The target was PilV, a type IV pilus modification protein from Pseudomonas aeruginosa.

Target sequence: MKIRVAPIFIGGASTSDVQRNAAAMLASDLMEIMRADPDAVLNLRAQLREDSVYYKAKGSDFPAAPARCAPLPADAKERLGCWAQQASKDLPGASALLNSQFYICRSPTPGTCDNTKGSAIEIQVAWRAMDGACFNASDSTL

Starting minibinder: QDIFSDYGIPKLQLSEDGKELILVSKNGKVFKRKVKSVNRKKVLDFLLSPEFYQVITEKEFDKVVERLLN

Modelled complex:
Amino acid sequence: MKIRVAPIFIGGASTSDVQRNAAAMLASDLMEIMRADPDAVLNLRAQLREDSVYYKAKGSDFPAAPARCAPLPADAKERLGCWAQQASKDLPGASALLNSQFYICRSPTPGTCDNTKGSAIEIQVAWRAMDGACFNASDSTL
Amino acid sequence: QDIFSDYGIPKLQLSEDGKELILVSKNGKVFKRKVKSVNRKKVLDFLLSPEFYQVITEKEFDKVVERLLN
């Protein structure tokens, strides 16, 4: 299975390759966090869970990061909070987009969340350029 | 509900007794193999890898299963 990364670029085009690479690295980091915690991700039939501490819906908050993220904490919610904090450091403007634009879910088709059907995990991150220009990564018109 | 009703999307499942590993490929082919026990970390690694979508033959399935055992 390939974890789909669906970055939404909001900003100027001149830095998009660097920031797309940072988004891919963040998705890979989250994938490694999940790989270290198979019981939180798999049910007893070795399928992806319909409900996991690692899933995060659009419009919901990430868990708060603890005081220390190095080494990564043992608790899954704290690890996810640390990941979101790192995303805020690595992607310009991402801290304001965590609630509304980021999601982690099972996905049957790109851009769609259905935690009861998907065989892939889709991780969406979002960022914007510091000049405030808006750009959708999947929209060729801007 | 029948988890294989999502035909066209690959699925992996242990049987209810835990003794059989079942894969439905993205092409809808069903592969089954008896297993003693699976390594859950290796199963998750497979589900998160591109290979999960690429297994469409029995030979490919058999090779993958060998890597998923304890």

All structures and binding effects described here were predicted by computation, and none was measured in an experiment.

## Variant 1

The binder swaps L14K and L47F were predicted to be damaging. Binder L14, in the first strand, had made a backbone hydrogen bond with target R45 and rested against R45 and A46. The variant had no reliable pose. A lysine beside that arginine may have been repelled, though the bulkier ring at helix position 47 could also have interfered.

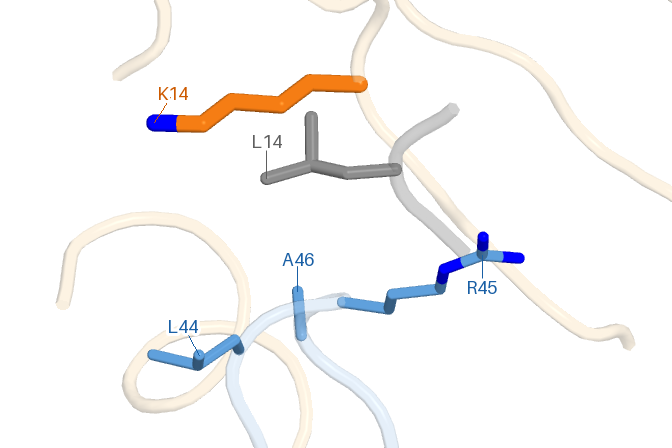
L14K overlaid on the earlier pose, with the old side chain gray, the new one orange and target L44, R45 and A46 blue. In every panel, a dashed line is a polar contact in that particular model; the text goes by what most predictions agree on, which may be fewer bonds.

## Variant 2

With K41R and V43I, the design scored below the incumbent, still the starting sequence. In the binder's first helix, V43 had leaned on target L42, while K41 grazed target R35 and P38. Both swaps kept their chemistry but added bulk, which might explain why the binder could no longer be placed confidently.

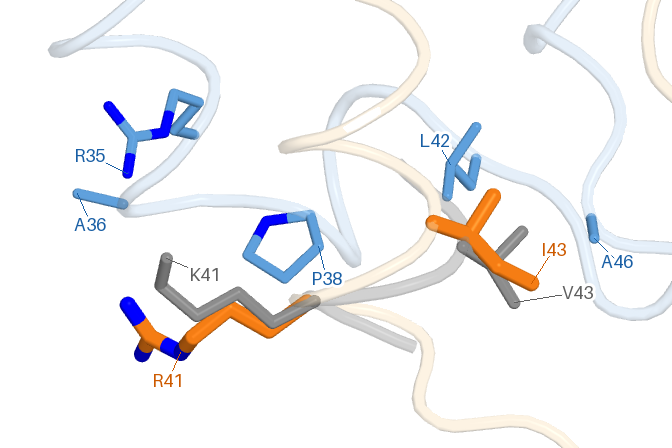
K41R and V43I beside target R35, P38 and L42.

## Variant 3

Predicted affinity rose sharply with L12M and L47A, and this variant became the incumbent. Binder position 12 stayed peripheral, near target A46 and Q47. Binder L47 had only brushed target M1, L42 and A46, whereas alanine sat against M1, suggesting that a smaller side chain let the helix settle differently.

The pose shifted: binder K41 gained a hydrogen bond to the backbone of target R35, and binder L48 exchanged contact with target M31 for K2. Binder V43 and Y53 stopped packing against target L42 and M1, respectively. Neither swap was tested alone.

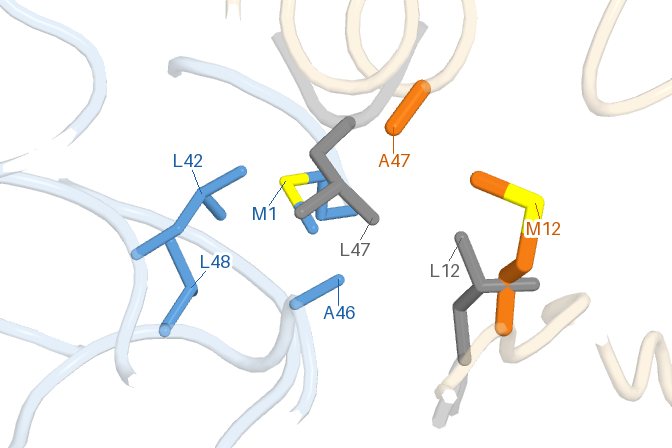
L47A and L12M with target M1, L42, A46 and L48.

## Variant 4

M12E and A47I were predicted to diminish binding greatly. No dependable pose emerged. Branched isoleucine may have been too large where binder A47 met target M1, and glutamate brought a charge to a previously hydrophobic strand position.

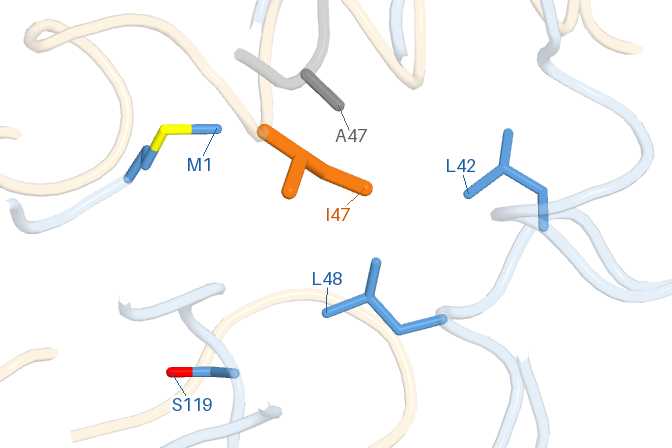
A47I near target M1, L42, L48 and S119.

## Variant 5

The pair I9F and R40H scored far below the incumbent. Binder R40 had formed a salt bridge with target D39 and hydrogen bonds to the backbone of target L42 and N43, while binder I9 only skimmed target S119. Histidine, shorter and mostly neutral, probably could not maintain the arginine's network, although the variant's pose was too uncertain to confirm this.

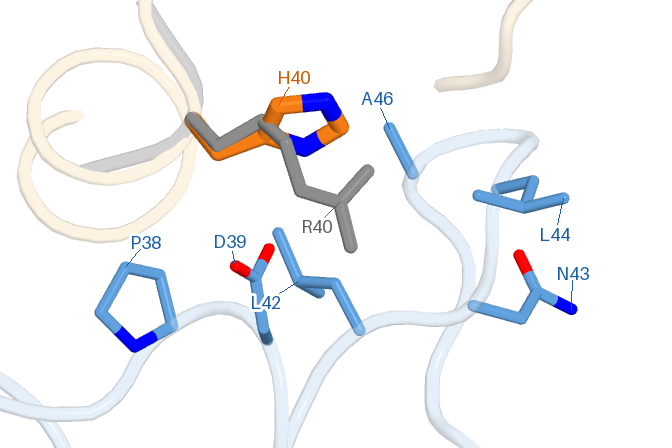
R40H overlaid on the earlier pose, near target D39, L42 and N43.

## Variant 6

Predicted affinity fell steeply with Q1N and R40T. The complex had no trustworthy arrangement. Since binder Q1 had made no lasting target contact, the likelier cause was threonine, which lacks the charge and reach that R40 brought to target D39 and the nearby backbone.

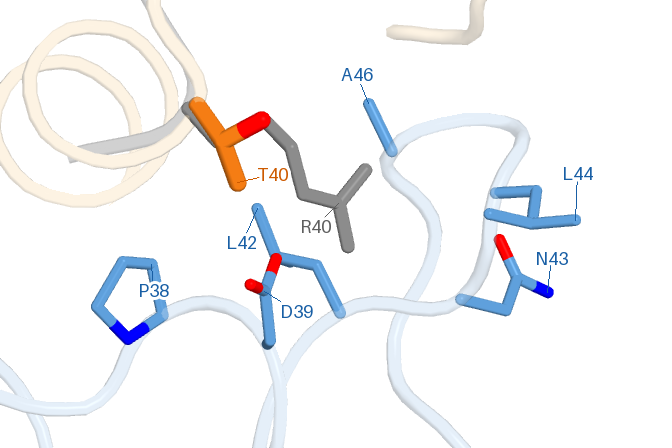
R40T on the earlier pose, beside target D39, L42 and N43.

## Variant 7

Together, Q13L and Y53F were predicted to be severely damaging. Binder Q13 had hydrogen-bonded to target Q47 from the first strand, which a leucine side chain cannot do. Binder Y53, in the second helix, had lain at the fringe of target M1 and K2. With no credible pose, losing the amide could not be separated from losing the hydroxyl.

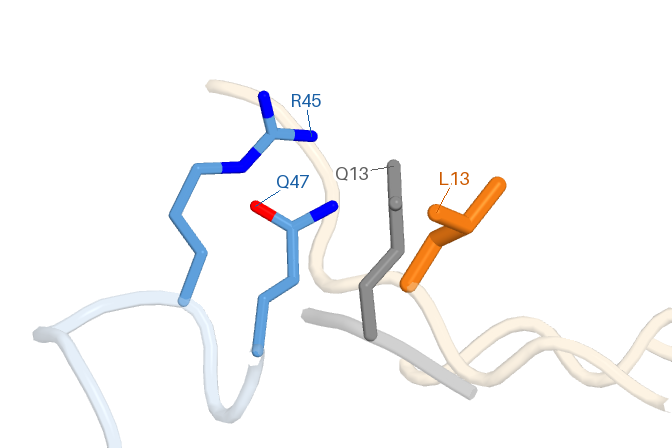
Q13L on the earlier pose, with target R45 and Q47.

## Variant 8

K11R with L48A scored far below the incumbent. Binder L48 had nestled against target M1, K2, I3 and R35, whereas binder K11 had no regular partner on the target. Alanine presumably gave up much of that packing, and the binder's placement became uncertain.

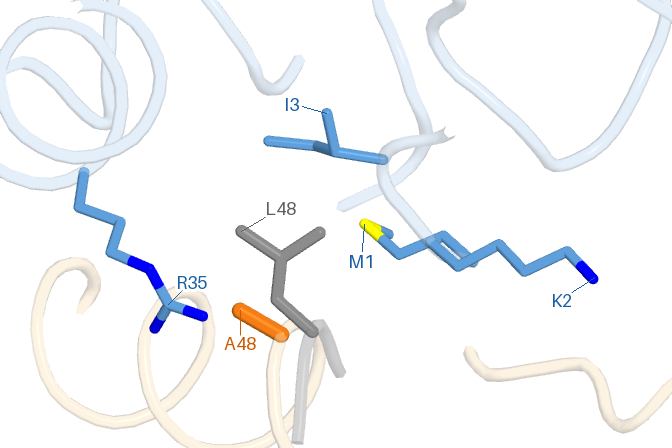
L48A on the earlier pose, among target M1, K2, I3 and R35.

## Variant 9

A large fall in predicted affinity followed P10S and L48I. No reliable pose remained. Isoleucine branches closer to the backbone than leucine and may have fitted poorly against target M1, K2, I3 and R35. Binder P10 had only grazed target M1, but replacing it could have loosened its loop.

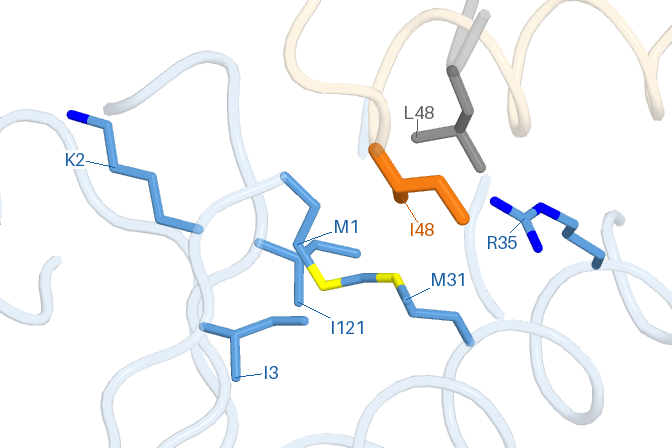
L48I among target M1, K2, I3, M31 and R35.

## Variant 10

R40K and D45E were predicted to diminish binding substantially. Binder R40 and D45 had formed salt bridges from the first helix to target D39 and R35, respectively. Both charges were preserved, yet the pose was left undefined, suggesting that side-chain length and hydrogen-bond geometry mattered at one or both sites.

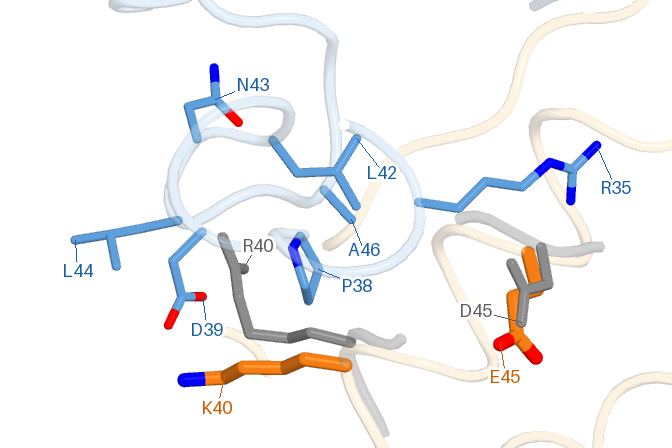
R40K and D45E on the earlier pose, with target R35, D39, L42 and N43.

## Variant 11

M12L and I56K were predicted to boost binding, and both passed into the new incumbent. The restored leucine at position 12 brushed target A46 and Q47 just as methionine had, and binder loop position 56 made no steady target contact before or after. Elsewhere, binder I9 gained packing against target M1. The contacts did not clearly explain the improvement, but the methionine from variant 3 was evidently dispensable here.

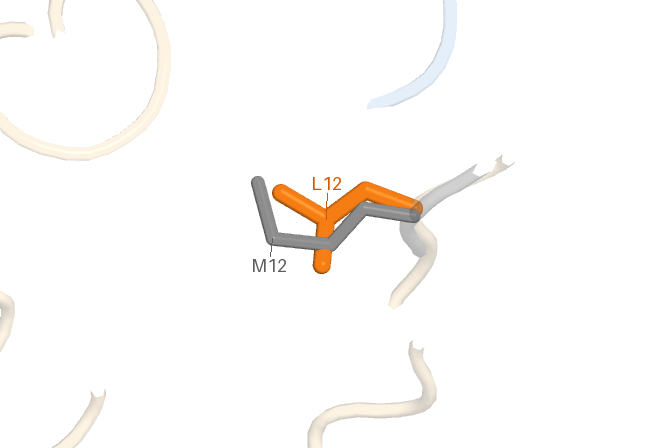
M12L, with no target residue near enough to draw.

## Variant 12

Combining I9F and R40K made predicted affinity fall sharply. Binder I9 had lain against target M1, K2 and S119, but phenylalanine found no lasting contact. Binder K40 kept the salt bridge to target D39, the packing against P38 and the bond to the N43 backbone, yet lost both packing and hydrogen bonding with target L42. Arginine's broader charged group seemed better able to span these partners.

Binder D6 also lost its contact with target G118 and its bond to the S119 backbone, and binder L14 lost a hydrogen bond to target R45. New packing by binder L14 on target A46 and binder F52 on target M1 did not compensate.

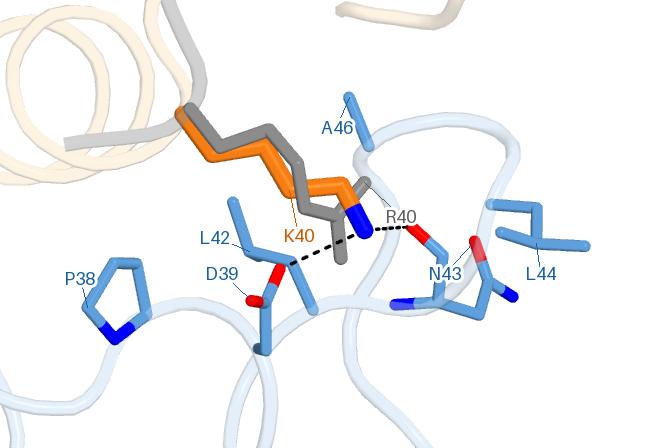
R40K beside target P38, D39, L42 and N43.

## Variant 13

The swaps L48Y and Y53M were predicted to be highly damaging. The binder could not be positioned with confidence. Tyrosine may have been too large or polar for the leucine's place against target M1, K2, I3 and R35, though removing the ring of binder Y53, at the interface's edge, could have contributed.

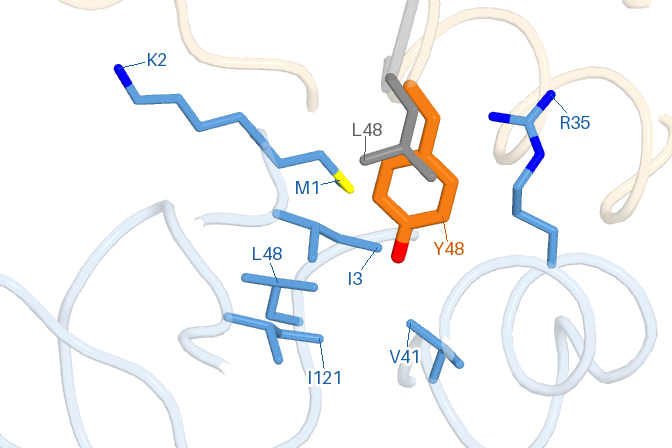
L48Y on the earlier pose, among target M1, K2, I3 and R35.

## Variant 14

D6R and L12N together scored far below the incumbent. Binder D6 had fitted against target loop residues P108, G118 and S119, hydrogen-bonding to the S119 backbone. A long, positive arginine probably suited that site poorly, while asparagine at position 12 may have disturbed the binder's own packing. No dependable pose was available to check either idea.

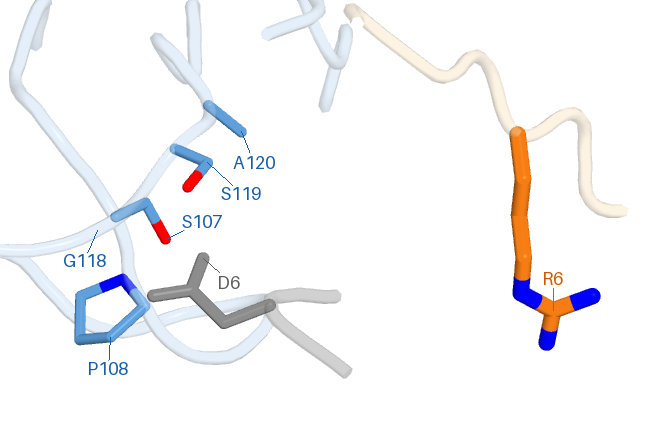
D6R on the earlier pose, near target P108, G118 and S119.

## Variant 15

With I9P and E16M, predicted affinity fell a long way. The bound arrangement was unresolved. Proline may have bent the binder loop and removed the packing of I9 against target M1, K2 and S119. Binder E16 had been only loosely near target R45, but methionine removed a complementary charge.

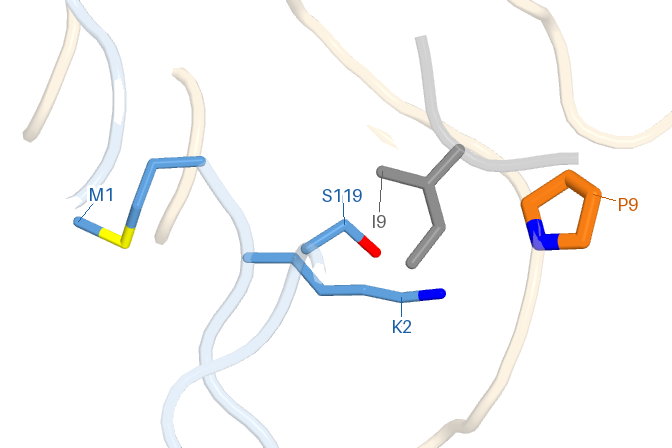
I9P beside target M1, K2 and S119.

## Variant 16

Q13L paired with L44V was predicted to diminish binding severely. Binder L44 had been seated among target R35, P38, V41 and L42, a surface that the shorter valine might not reach. No convincing pose was found. Q13L again removed the amide that bonded to target Q47, so valine could not be blamed alone.

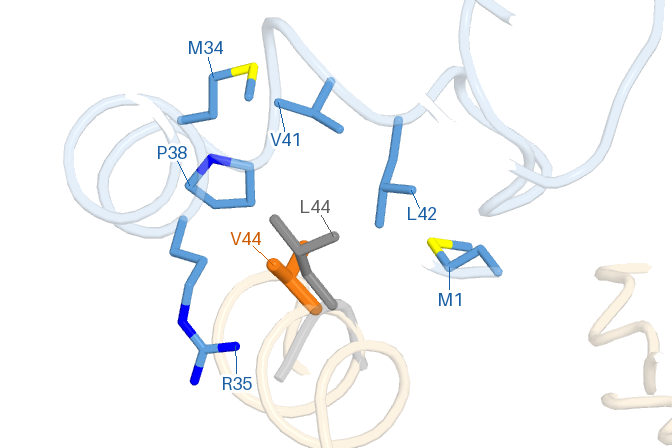
L44V on the earlier pose, among target R35, P38, V41 and L42.

## Variant 17

The variant carrying Q13Y and R40K scored far below the incumbent. Its pose was uncertain. Lysine may again have lost hold of target L42, and the bulky tyrosine may not have reproduced the glutamine's hydrogen bond to target Q47.

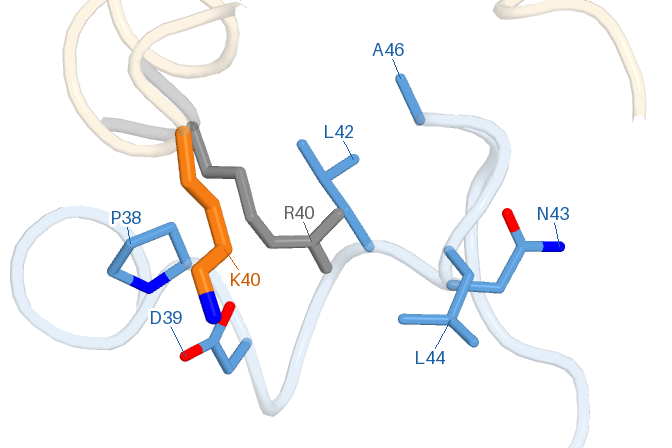
R40K on the earlier pose, near target D39, L42 and N43.

## What the predictions favored

The best design was variant 11, which scored far above the start and had a confidently predicted interface. With position 12 back to leucine, it differed from the start only by L47A and I56K.

Final sequence: QDIFSDYGIPKLQLSEDGKELILVSKNGKVFKRKVKSVNRKKVLDFALSPEFYQVKTEKEFDKVVERLLN

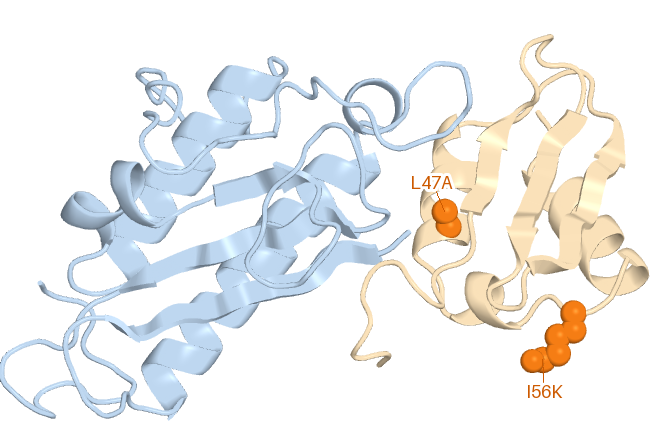
The final complex, with the target pale blue, the binder pale orange and the changed side chains, A47 and K56, as orange spheres.

The binder's first helix carried much of the modelled interface. The predictions favored arginine at 40 to span target D39 and the L42 and N43 backbone, with binder K41 and D45 engaging target R35. They favored leucine at 44 against target R35, P38, V41 and L42, a small alanine at 47 against target M1, and leucine at 48 against target M1, K2, I3 and R35.

Outside that helix, they favored a hydrogen-bonding glutamine at 13 for target Q47, leucine at 14 pairing its backbone with target R45, a short aspartate at 6 against the target's S119 loop, and aliphatic isoleucine at 9 beside target M1 and K2.

Because swaps came in pairs, these single-position preferences remained inferences. On that footing, the predictions argued against replacing binder R40 even with lysine, enlarging position 47, reshaping the leucines at 44 and 48, making position 12 polar, removing the amide at 13, putting a ring at 9, or adding positive charge at 6 or 14.